# Fitting a helical minibinder to the sheet of a stress responsive A/B barrel protein

The site on this bacterial Stress responsive A/B Barrel Domain protein poses a problem of mixed chemistry. Its β-strands present aliphatic and aromatic side chains alongside glutamate and arginine, so a binder has to cover nonpolar surface without leaving charges buried and unpaired.

Target sequence: MVEHIVLFEIKEDASNESVMSMLEGLRRLKGEIPEIVELAVGRNFSDRGKSFEYGLLVRFESPEALEAYRKHPAHQDVLDRLIKPVVSDVLAVDFEW

The starting binder has 63 residues and three helices: MSKEEFREILRFMVSRFKEDLREAMENGGSPEAVMERFLQELLNFMAEYGEGMEEELREVMAE

Co-folded model of the target and the binder:
Amino acid sequence: MVEHIVLFEIKEDASNESVMSMLEGLRRLKGEIPEIVELAVGRNFSDRGKSFEYGLLVRFESPEALEAYRKHPAHQDVLDRLIKPVVSDVLAVDFEW
Amino acid sequence: MSKEEFREILRFMVSRFKEDLREAMENGGSPEAVMERFLQELLNFMAEYGEGMEEELREVMAE
């Protein structure tokens, strides 16, 4: 199993609507990308500014499945159209278990 | 907090996550709920202590 973790810092000028569109786009990927075993989206309510406000956790069966996800057209569309316009910084890590 | 303390706490969080996830998958629980809880804990941990700790995060995850 592989856990793919992405933490997002949101741009100061991003609208609530654009953030919600990003989150919806991420959640829809589970139905569009067969390699996804499970997907969760989370948010931080405690502090703002220099911290990551949102996170994504995606489980795959293997590193090969994660690579297929990275290249999938649905993921590329969400990344380019919904994530990049909203996000100022990204921290991505993976672990295998 | 020191870098070693950061690593120690994060290792505990990851170890517990793996145990809880395996339990949920094997016993008909909710793997999604376990993932959501861990993600929330990680976001909170990084907000409190994560500044300057990206390398330490990557090291623990690569273990």

All structures and outcomes here are computed, and experiments might show different effects on binding. Each candidate is compared with the baseline, the best design up to that point. Residues belong to the binder unless identified as the target's.

## 1. Positions 47, 54 and 61

Ala47 to Ile, Glu54 to Met and Met61 to His are together expected to reduce affinity greatly. In the baseline, Met61 in helix 3 covers target Ile5, Val93 and Phe95, Glu54 rests on target Leu91, and Ala47 only grazes the surface. A polar histidine may suit that nonpolar patch poorly, but the candidate cannot be placed reliably, and no single substitution can be blamed.

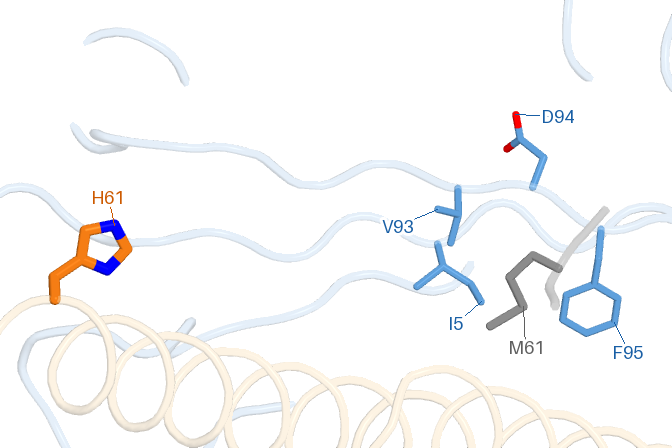
Met61 to His, overlaid on the baseline pose, with the old side chain gray, the new one orange and target Ile5, Val93 and Phe95 blue. Throughout, dashed lines are the polar contacts of just the one model drawn; some don't hold up in repeat predictions, and the text doesn't count them.

## 2. Positions 43, 57 and 61

With Leu43 to Phe, Leu57 to Phe and Met61 to Leu, predicted affinity is far lower. Baseline Leu43 in helix 2 lies over target Gly42 and Gly55, bordered by target Leu7, Phe52 and Tyr54. Glycines let a helix approach the sheet closely, so a rigid ring might force the two apart. No dependable pose emerges, and the helix 3 substitutions could also contribute.

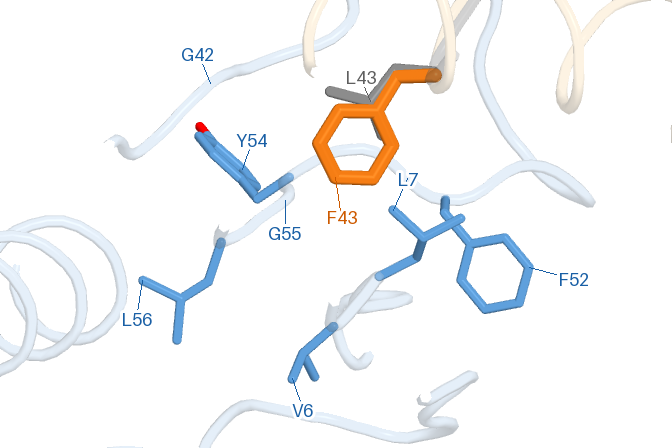
Leu43 to Phe, overlaid on the baseline pose near target Gly42, Phe52, Tyr54 and Gly55.

## 3. Positions 14 and 35

The candidate carrying Val14 to Lys and Met35 to Asn ranks lower. Lys14 keeps valine's contact with target Phe95. Met35 spreads across target Glu38, Leu39 and Leu57 through Arg59, whereas Asn35 touches target Leu57 and hydrogen-bonds to target Arg59. Some packing is gained elsewhere, but Leu42 leaves target Ile5 and Leu43 leaves target Leu7 and Phe52, losses that may outweigh the new bond.

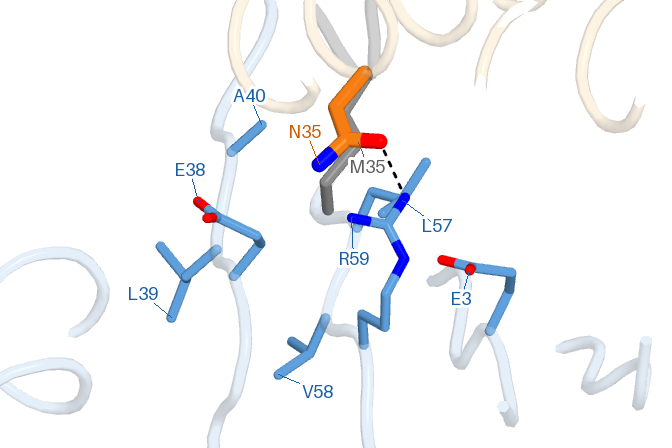
Met35 to Asn beside target Glu38, Leu57 and Arg59.

## 4. Positions 22 and 51

Arg22 to Gln and Glu51 to Arg have a strongly negative predicted effect. Arg22 in helix 1 only brushes target Trp97, and Glu51, in a loop, has no lasting target contact. These contacts do not explain why the candidate lacks a reliable pose.

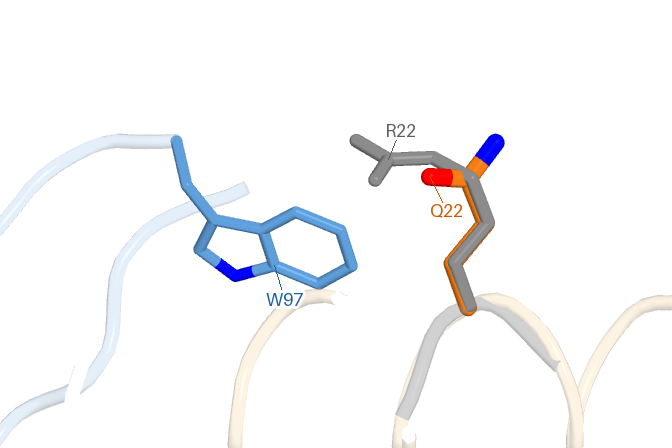
Arg22 to Gln, overlaid on the baseline pose next to target Trp97.

## 5. Positions 22 and 42

The modelled interaction gets much weaker with Arg22 to Lys and Leu42 to Lys. The first keeps its charge, while the second introduces one where helix 2 meets target Ile5. The cost of burying lysine against hydrocarbon is a plausible cause, though there is no trustworthy complex to inspect.

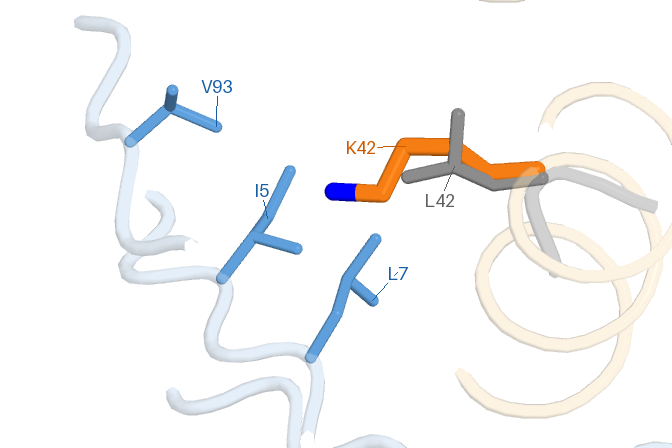
Leu42 to Lys, overlaid on the baseline pose near target Ile5, Leu7 and Val93.

## 6. Positions 14 and 40

Combining Val14 to Phe with Gln40 to Asp gives far lower predicted affinity. In the baseline, Val14 touches target Phe95 and Gln40 hydrogen-bonds to the backbone of target Arg43. Aspartate is shorter and its side chain lacks a donor, while phenylalanine could crowd helix 1. Both explanations are tentative because the candidate's placement is uncertain.

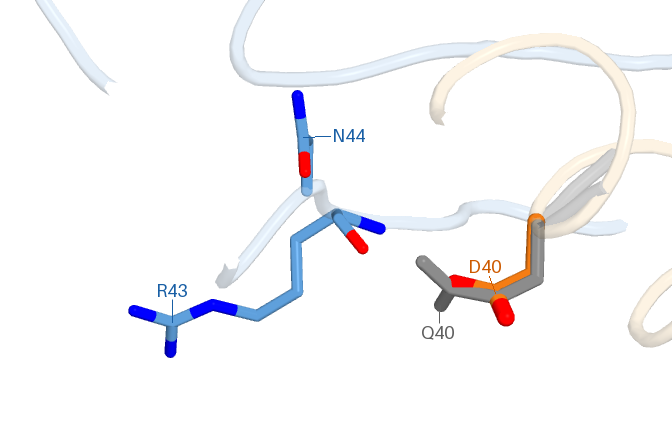
Gln40 to Asp, overlaid on the baseline pose beside target Arg43 and Asn44.

## 7. Positions 21, 51 and 57

Leu21 to Ala, Glu51 to Asp and Leu57 to Arg yield a candidate that ranks far lower. Baseline Leu21 lies against target Arg59 and Trp97, and binder Leu57 against target Leu91 and Val93. Trimming one leucine and replacing the other with a charge probably undermines both patches, and no convincing pose remains. The starting design is still the baseline.

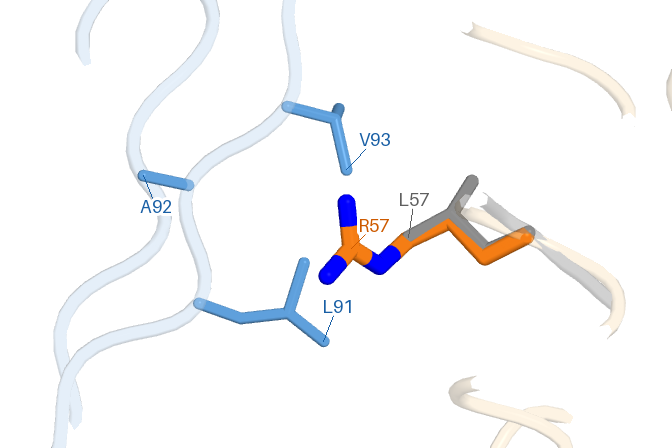
Leu57 to Arg, overlaid on the baseline pose by target Leu91, Ala92 and Val93.

## 8. Positions 31, 51 and 57

Pro31 to Ser, Glu51 to Asp and Leu57 to Met are together expected to enhance affinity. Ser31 in helix 2 hydrogen-bonds to target Arg59, which proline hardly reaches. Met57 keeps target Leu91 and exchanges target Val93 for Leu7, while Asp51 makes no steady contact. The added hydroxyl and the flexible nonpolar chain may each help. All three substitutions enter the baseline.

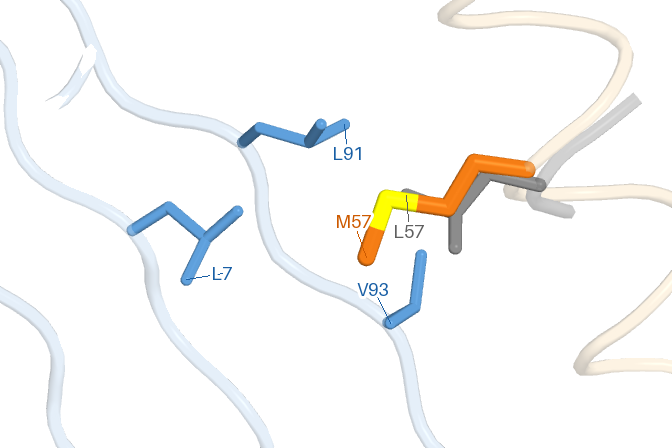
Leu57 to Met among target Leu7, Leu91 and Val93.

## 9. Positions 14, 25 and 32

Predicted affinity is about the same with Val14 to Ser, Met25 to Lys and Glu32 to Ser. Ser32 removes a negative charge close to target Glu38, and Lys25 preserves contact with target Trp97, but Ser14 gives up target Phe95. Relief of repulsion may be offset by lost helix 1 packing. The baseline stays.

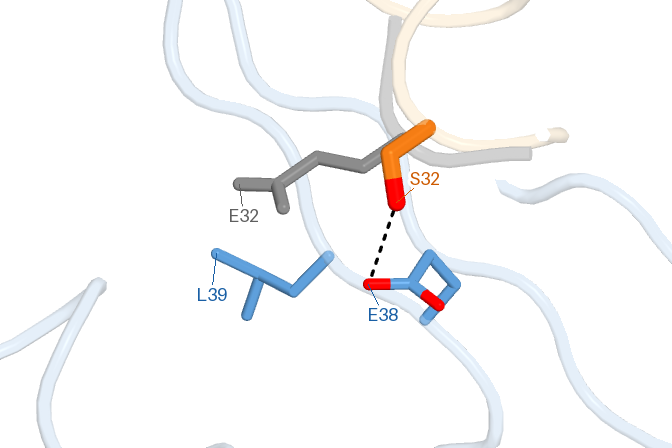
Glu32 to Ser near target Glu38 and Leu39.

## 10. Positions 43, 46 and 58

The predicted effect of Leu43 to Ile, Met46 to Tyr and Arg58 to Gln is negative. Ile43 loses target Leu7 and Phe52, although Tyr46 now covers both, along with target Leu91. Gln58 retains the hydrogen bond to the backbone of target Ala92. A β-branched residue may fit position 43 less well, but its effect is not isolated, and none of the substitutions is kept.

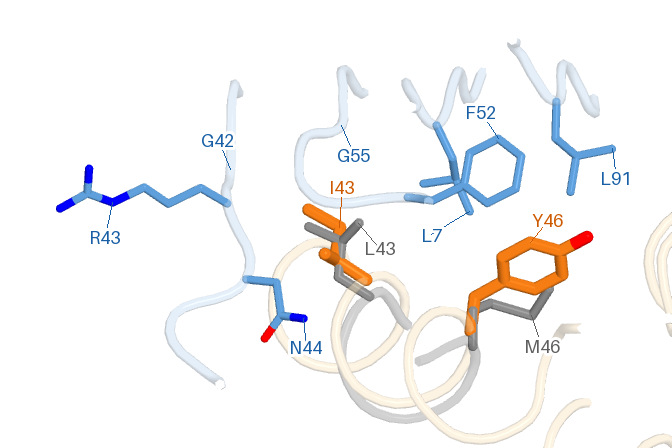
Leu43 to Ile and Met46 to Tyr with target Leu7, Gly42, Phe52 and Leu91.

## 11. Positions 35 and 41

With Met35 to Thr and Glu41 to Ser, the modelled interaction gets stronger. Thr35 covers less surface than methionine but keeps target Leu57 and hydrogen-bonds to target Arg59. Ser31 switches its bond to target Glu38, which also bonds to the Glu32 backbone. Asparagine makes the same direct contacts as threonine in candidate 3, so this surrounding rearrangement may be what matters. Position 41 has no steady target contact before or after, though an indirect effect is possible. Both substitutions are carried forward.

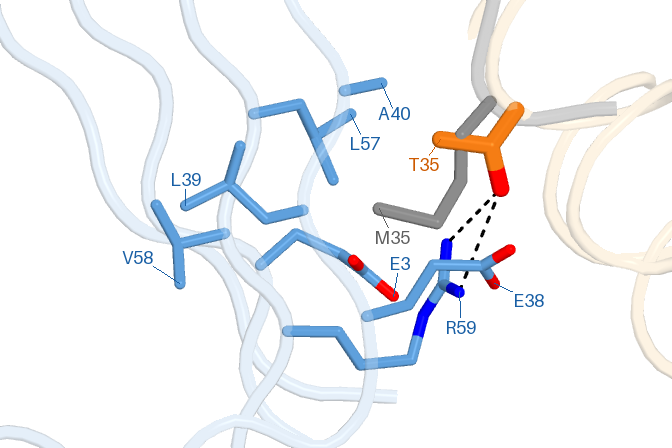
Met35 to Thr beside target Glu38, Leu57 and Arg59.

## 12. Positions 35, 43 and 61

Thr35 to Met, Leu43 to Phe and Met61 to Leu lower predicted affinity sharply. The reversion removes the hydroxyl that bonds to target Arg59, and no reliable pose is found. The other substitutions, over the target's glycines and against target Val93 and Phe95, recur from candidate 2, which casts suspicion on the pair without separating them.

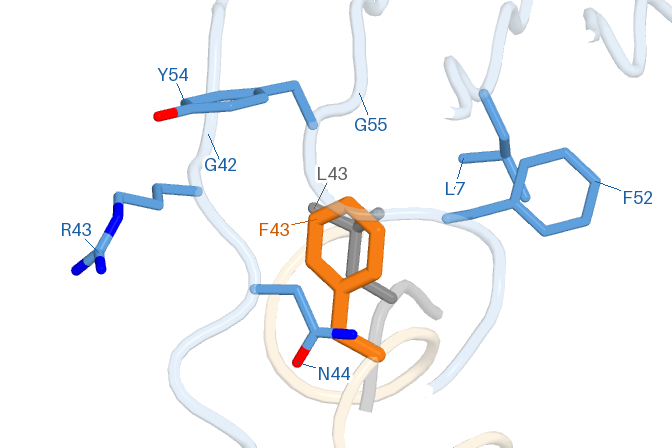
Leu43 to Phe with target Gly42, Arg43, Tyr54 and Gly55.

## 13. Positions 39 and 48

Pairing Leu39 to Phe with Glu48 to Asp produces a candidate that ranks far lower. Binder Leu39 sits centrally, over target Ala40 through Gly42 and target Gly55 through Leu57, while Glu48 forms a salt bridge with target Arg48. The ring may be too bulky and the aspartate too short, but the pose is too uncertain to tell.

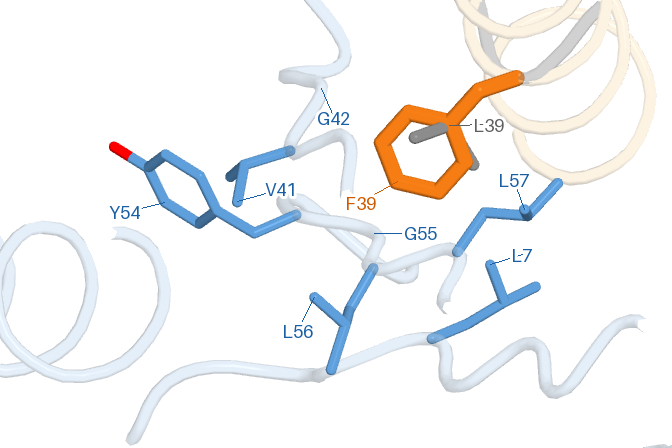
Leu39 to Phe, overlaid on the baseline pose above target Val41, Gly42, Gly55 and Leu57.

## 14. Positions 31 and 35

Ser31 to Arg and Thr35 to His are expected to reduce affinity by a wide margin. His35 bonds to target Glu3 and touches more of the sheet than threonine. However, Arg31 finds no steady partner, the hydrogen bonds to target Glu38 disappear, and Phe17 leaves target Leu57. The larger side chains seem to disrupt this polar corner despite the added contacts.

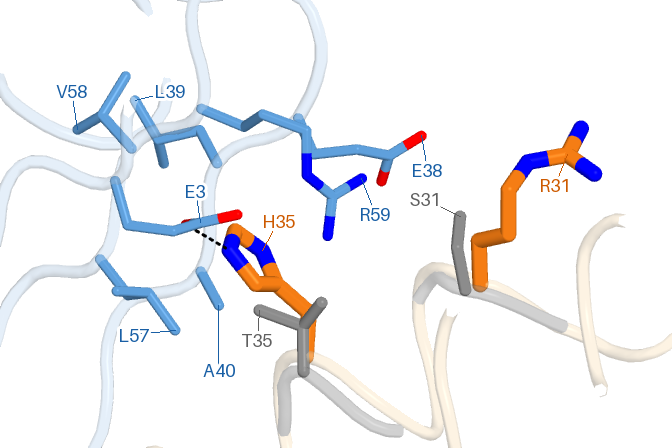
Thr35 to His and Ser31 to Arg near target Glu3, Glu38 and Arg59.

## 15. Positions 25 and 35

The modelled interaction gets weaker with Met25 to Lys and Thr35 to Ser. Ser35 still bonds to target Arg59 but, lacking threonine's methyl group, loses target Leu57. Lys25 loses target Trp97, a contact it keeps in candidate 9. Either loss of nonpolar packing could account for the result.

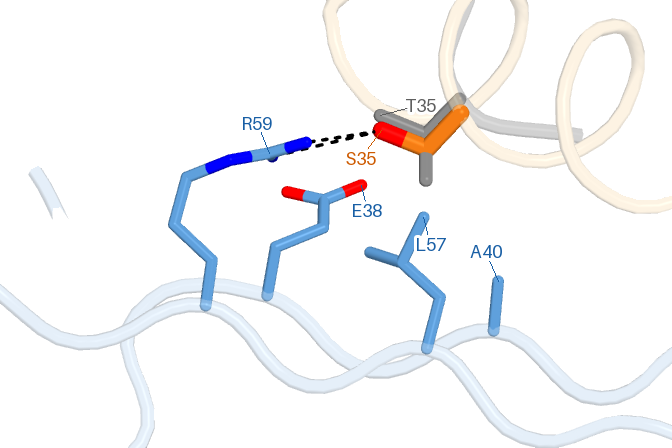
Thr35 to Ser beside target Leu57 and Arg59.

## 16. Positions 14, 17 and 48

After Val14 to Lys, Phe17 to Tyr and Glu48 to Asn, predicted affinity is higher. Tyr17 in helix 1 gives up target Leu57 but stays against target Phe95 and adds hydrogen bonds to target Glu3 and Arg59. Lys14 keeps target Phe95, while Asn48 forfeits the salt bridge to target Arg48. Pairing a hydroxyl with the sheet's charges is a plausible, unproven source of the gain. All three substitutions join the baseline.

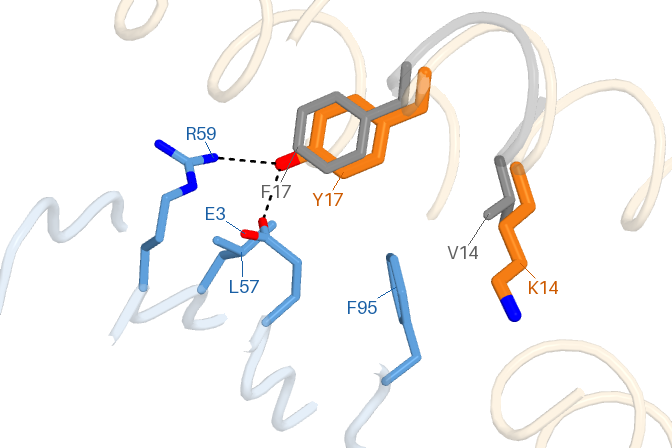
Phe17 to Tyr and Val14 to Lys with target Glu3, Arg59 and Phe95.

## 17. Positions 18, 31 and 48

Lys18 to Tyr, Ser31 to Tyr and Asn48 to Gly have a large negative predicted effect. Baseline Lys18 lies along target Phe95 and Trp97, and Ser31 bonds to target Glu38. Tyrosine could crowd either location, and glycine could destabilize helix 2. Without a credible pose, these possibilities remain open.

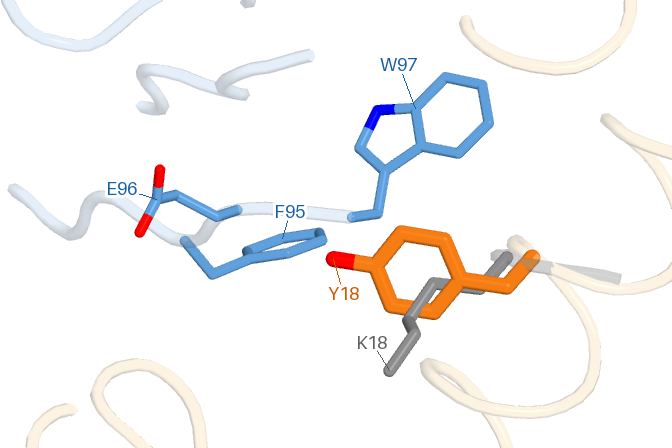
Lys18 to Tyr, overlaid on the baseline pose by target Phe95, Glu96 and Trp97.

## 18. Positions 17, 32 and 57

The candidate with Tyr17 to Phe, Glu32 to Lys and Met57 to Phe ranks about level with the baseline. Phe17 loses tyrosine's hydrogen bonds but regains target Leu57. Lys32 keeps the backbone bond to target Glu38 without the like charge, and Phe57 adds target Leu7. Either these changes compensate for the missing hydroxyl, or it matters less than its bonds suggest. None is adopted.

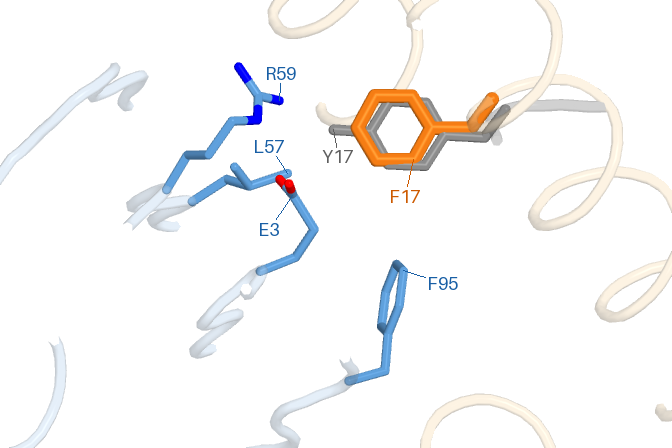
Tyr17 to Phe among target Glu3, Leu57, Arg59 and Phe95.

## 19. Positions 25, 48 and 62

Met25 to Glu, Asn48 to Glu and Ala62 to Glu leave predicted affinity essentially unchanged. Glu48 restores the salt bridge to target Arg48, but Glu25 scarcely reaches target Trp97. Glu62 touches target Val93 and bonds to the backbone of target Asp94, at the price of nearing its negative charge. Gains and costs appear to cancel, and the baseline stands.

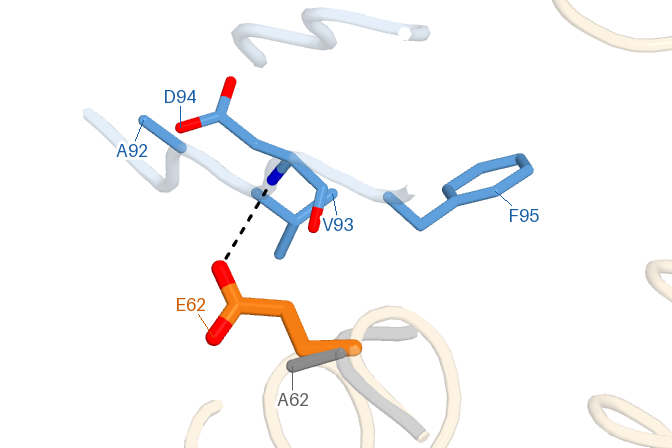
Ala62 to Glu beside target Val93 and Asp94.

## The resulting design

Candidate 16 is the overall best and ranks far higher than the start, with a confidently predicted interface. It carries Val14 to Lys, Phe17 to Tyr, Pro31 to Ser, Met35 to Thr, Glu41 to Ser, Glu48 to Asn, Glu51 to Asp and Leu57 to Met.

Final sequence: MSKEEFREILRFMKSRYKEDLREAMENGGSSEAVTERFLQSLLNFMANYGDGMEEEMREVMAE

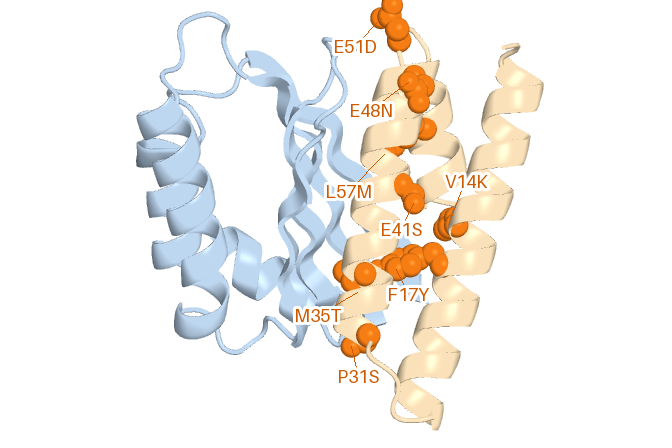
The whole final complex, with the target pale blue, the binder pale orange and side chains that differ from the start as orange spheres.

## What this target wants from a binder

The predictions favor a nonpolar center with compact polar groups at its edge, although every preference is inferred from grouped substitutions. Helix 2 carries the center, with Leu39 and Leu43 over target Gly42 and Gly55, and Gln40 bonding to the target backbone. At the charged edge, the favored pairing is serine at 31, for target Glu38, and threonine at 35, which serves both target Leu57 and Arg59.

Helix 1 covers target Phe95 and Trp97 with an aromatic ring at 17 and the hydrocarbon portions of residues 14, 18, 21, 22 and 25. Helix 3 is best served by nonpolar side chains along target Leu91, Val93 and Phe95: methionine or possibly phenylalanine at 57, and methionine at 61. Position 32 accepts varied charge, and the salt bridge at 48 appears dispensable.

The predictions argue against aromatic rings at 39 or 43, bulky residues at 31, and positive charges at 42 or 57. They also suggest that a hydrogen bond at 35 is not enough unless the packing and polar contacts around it hold.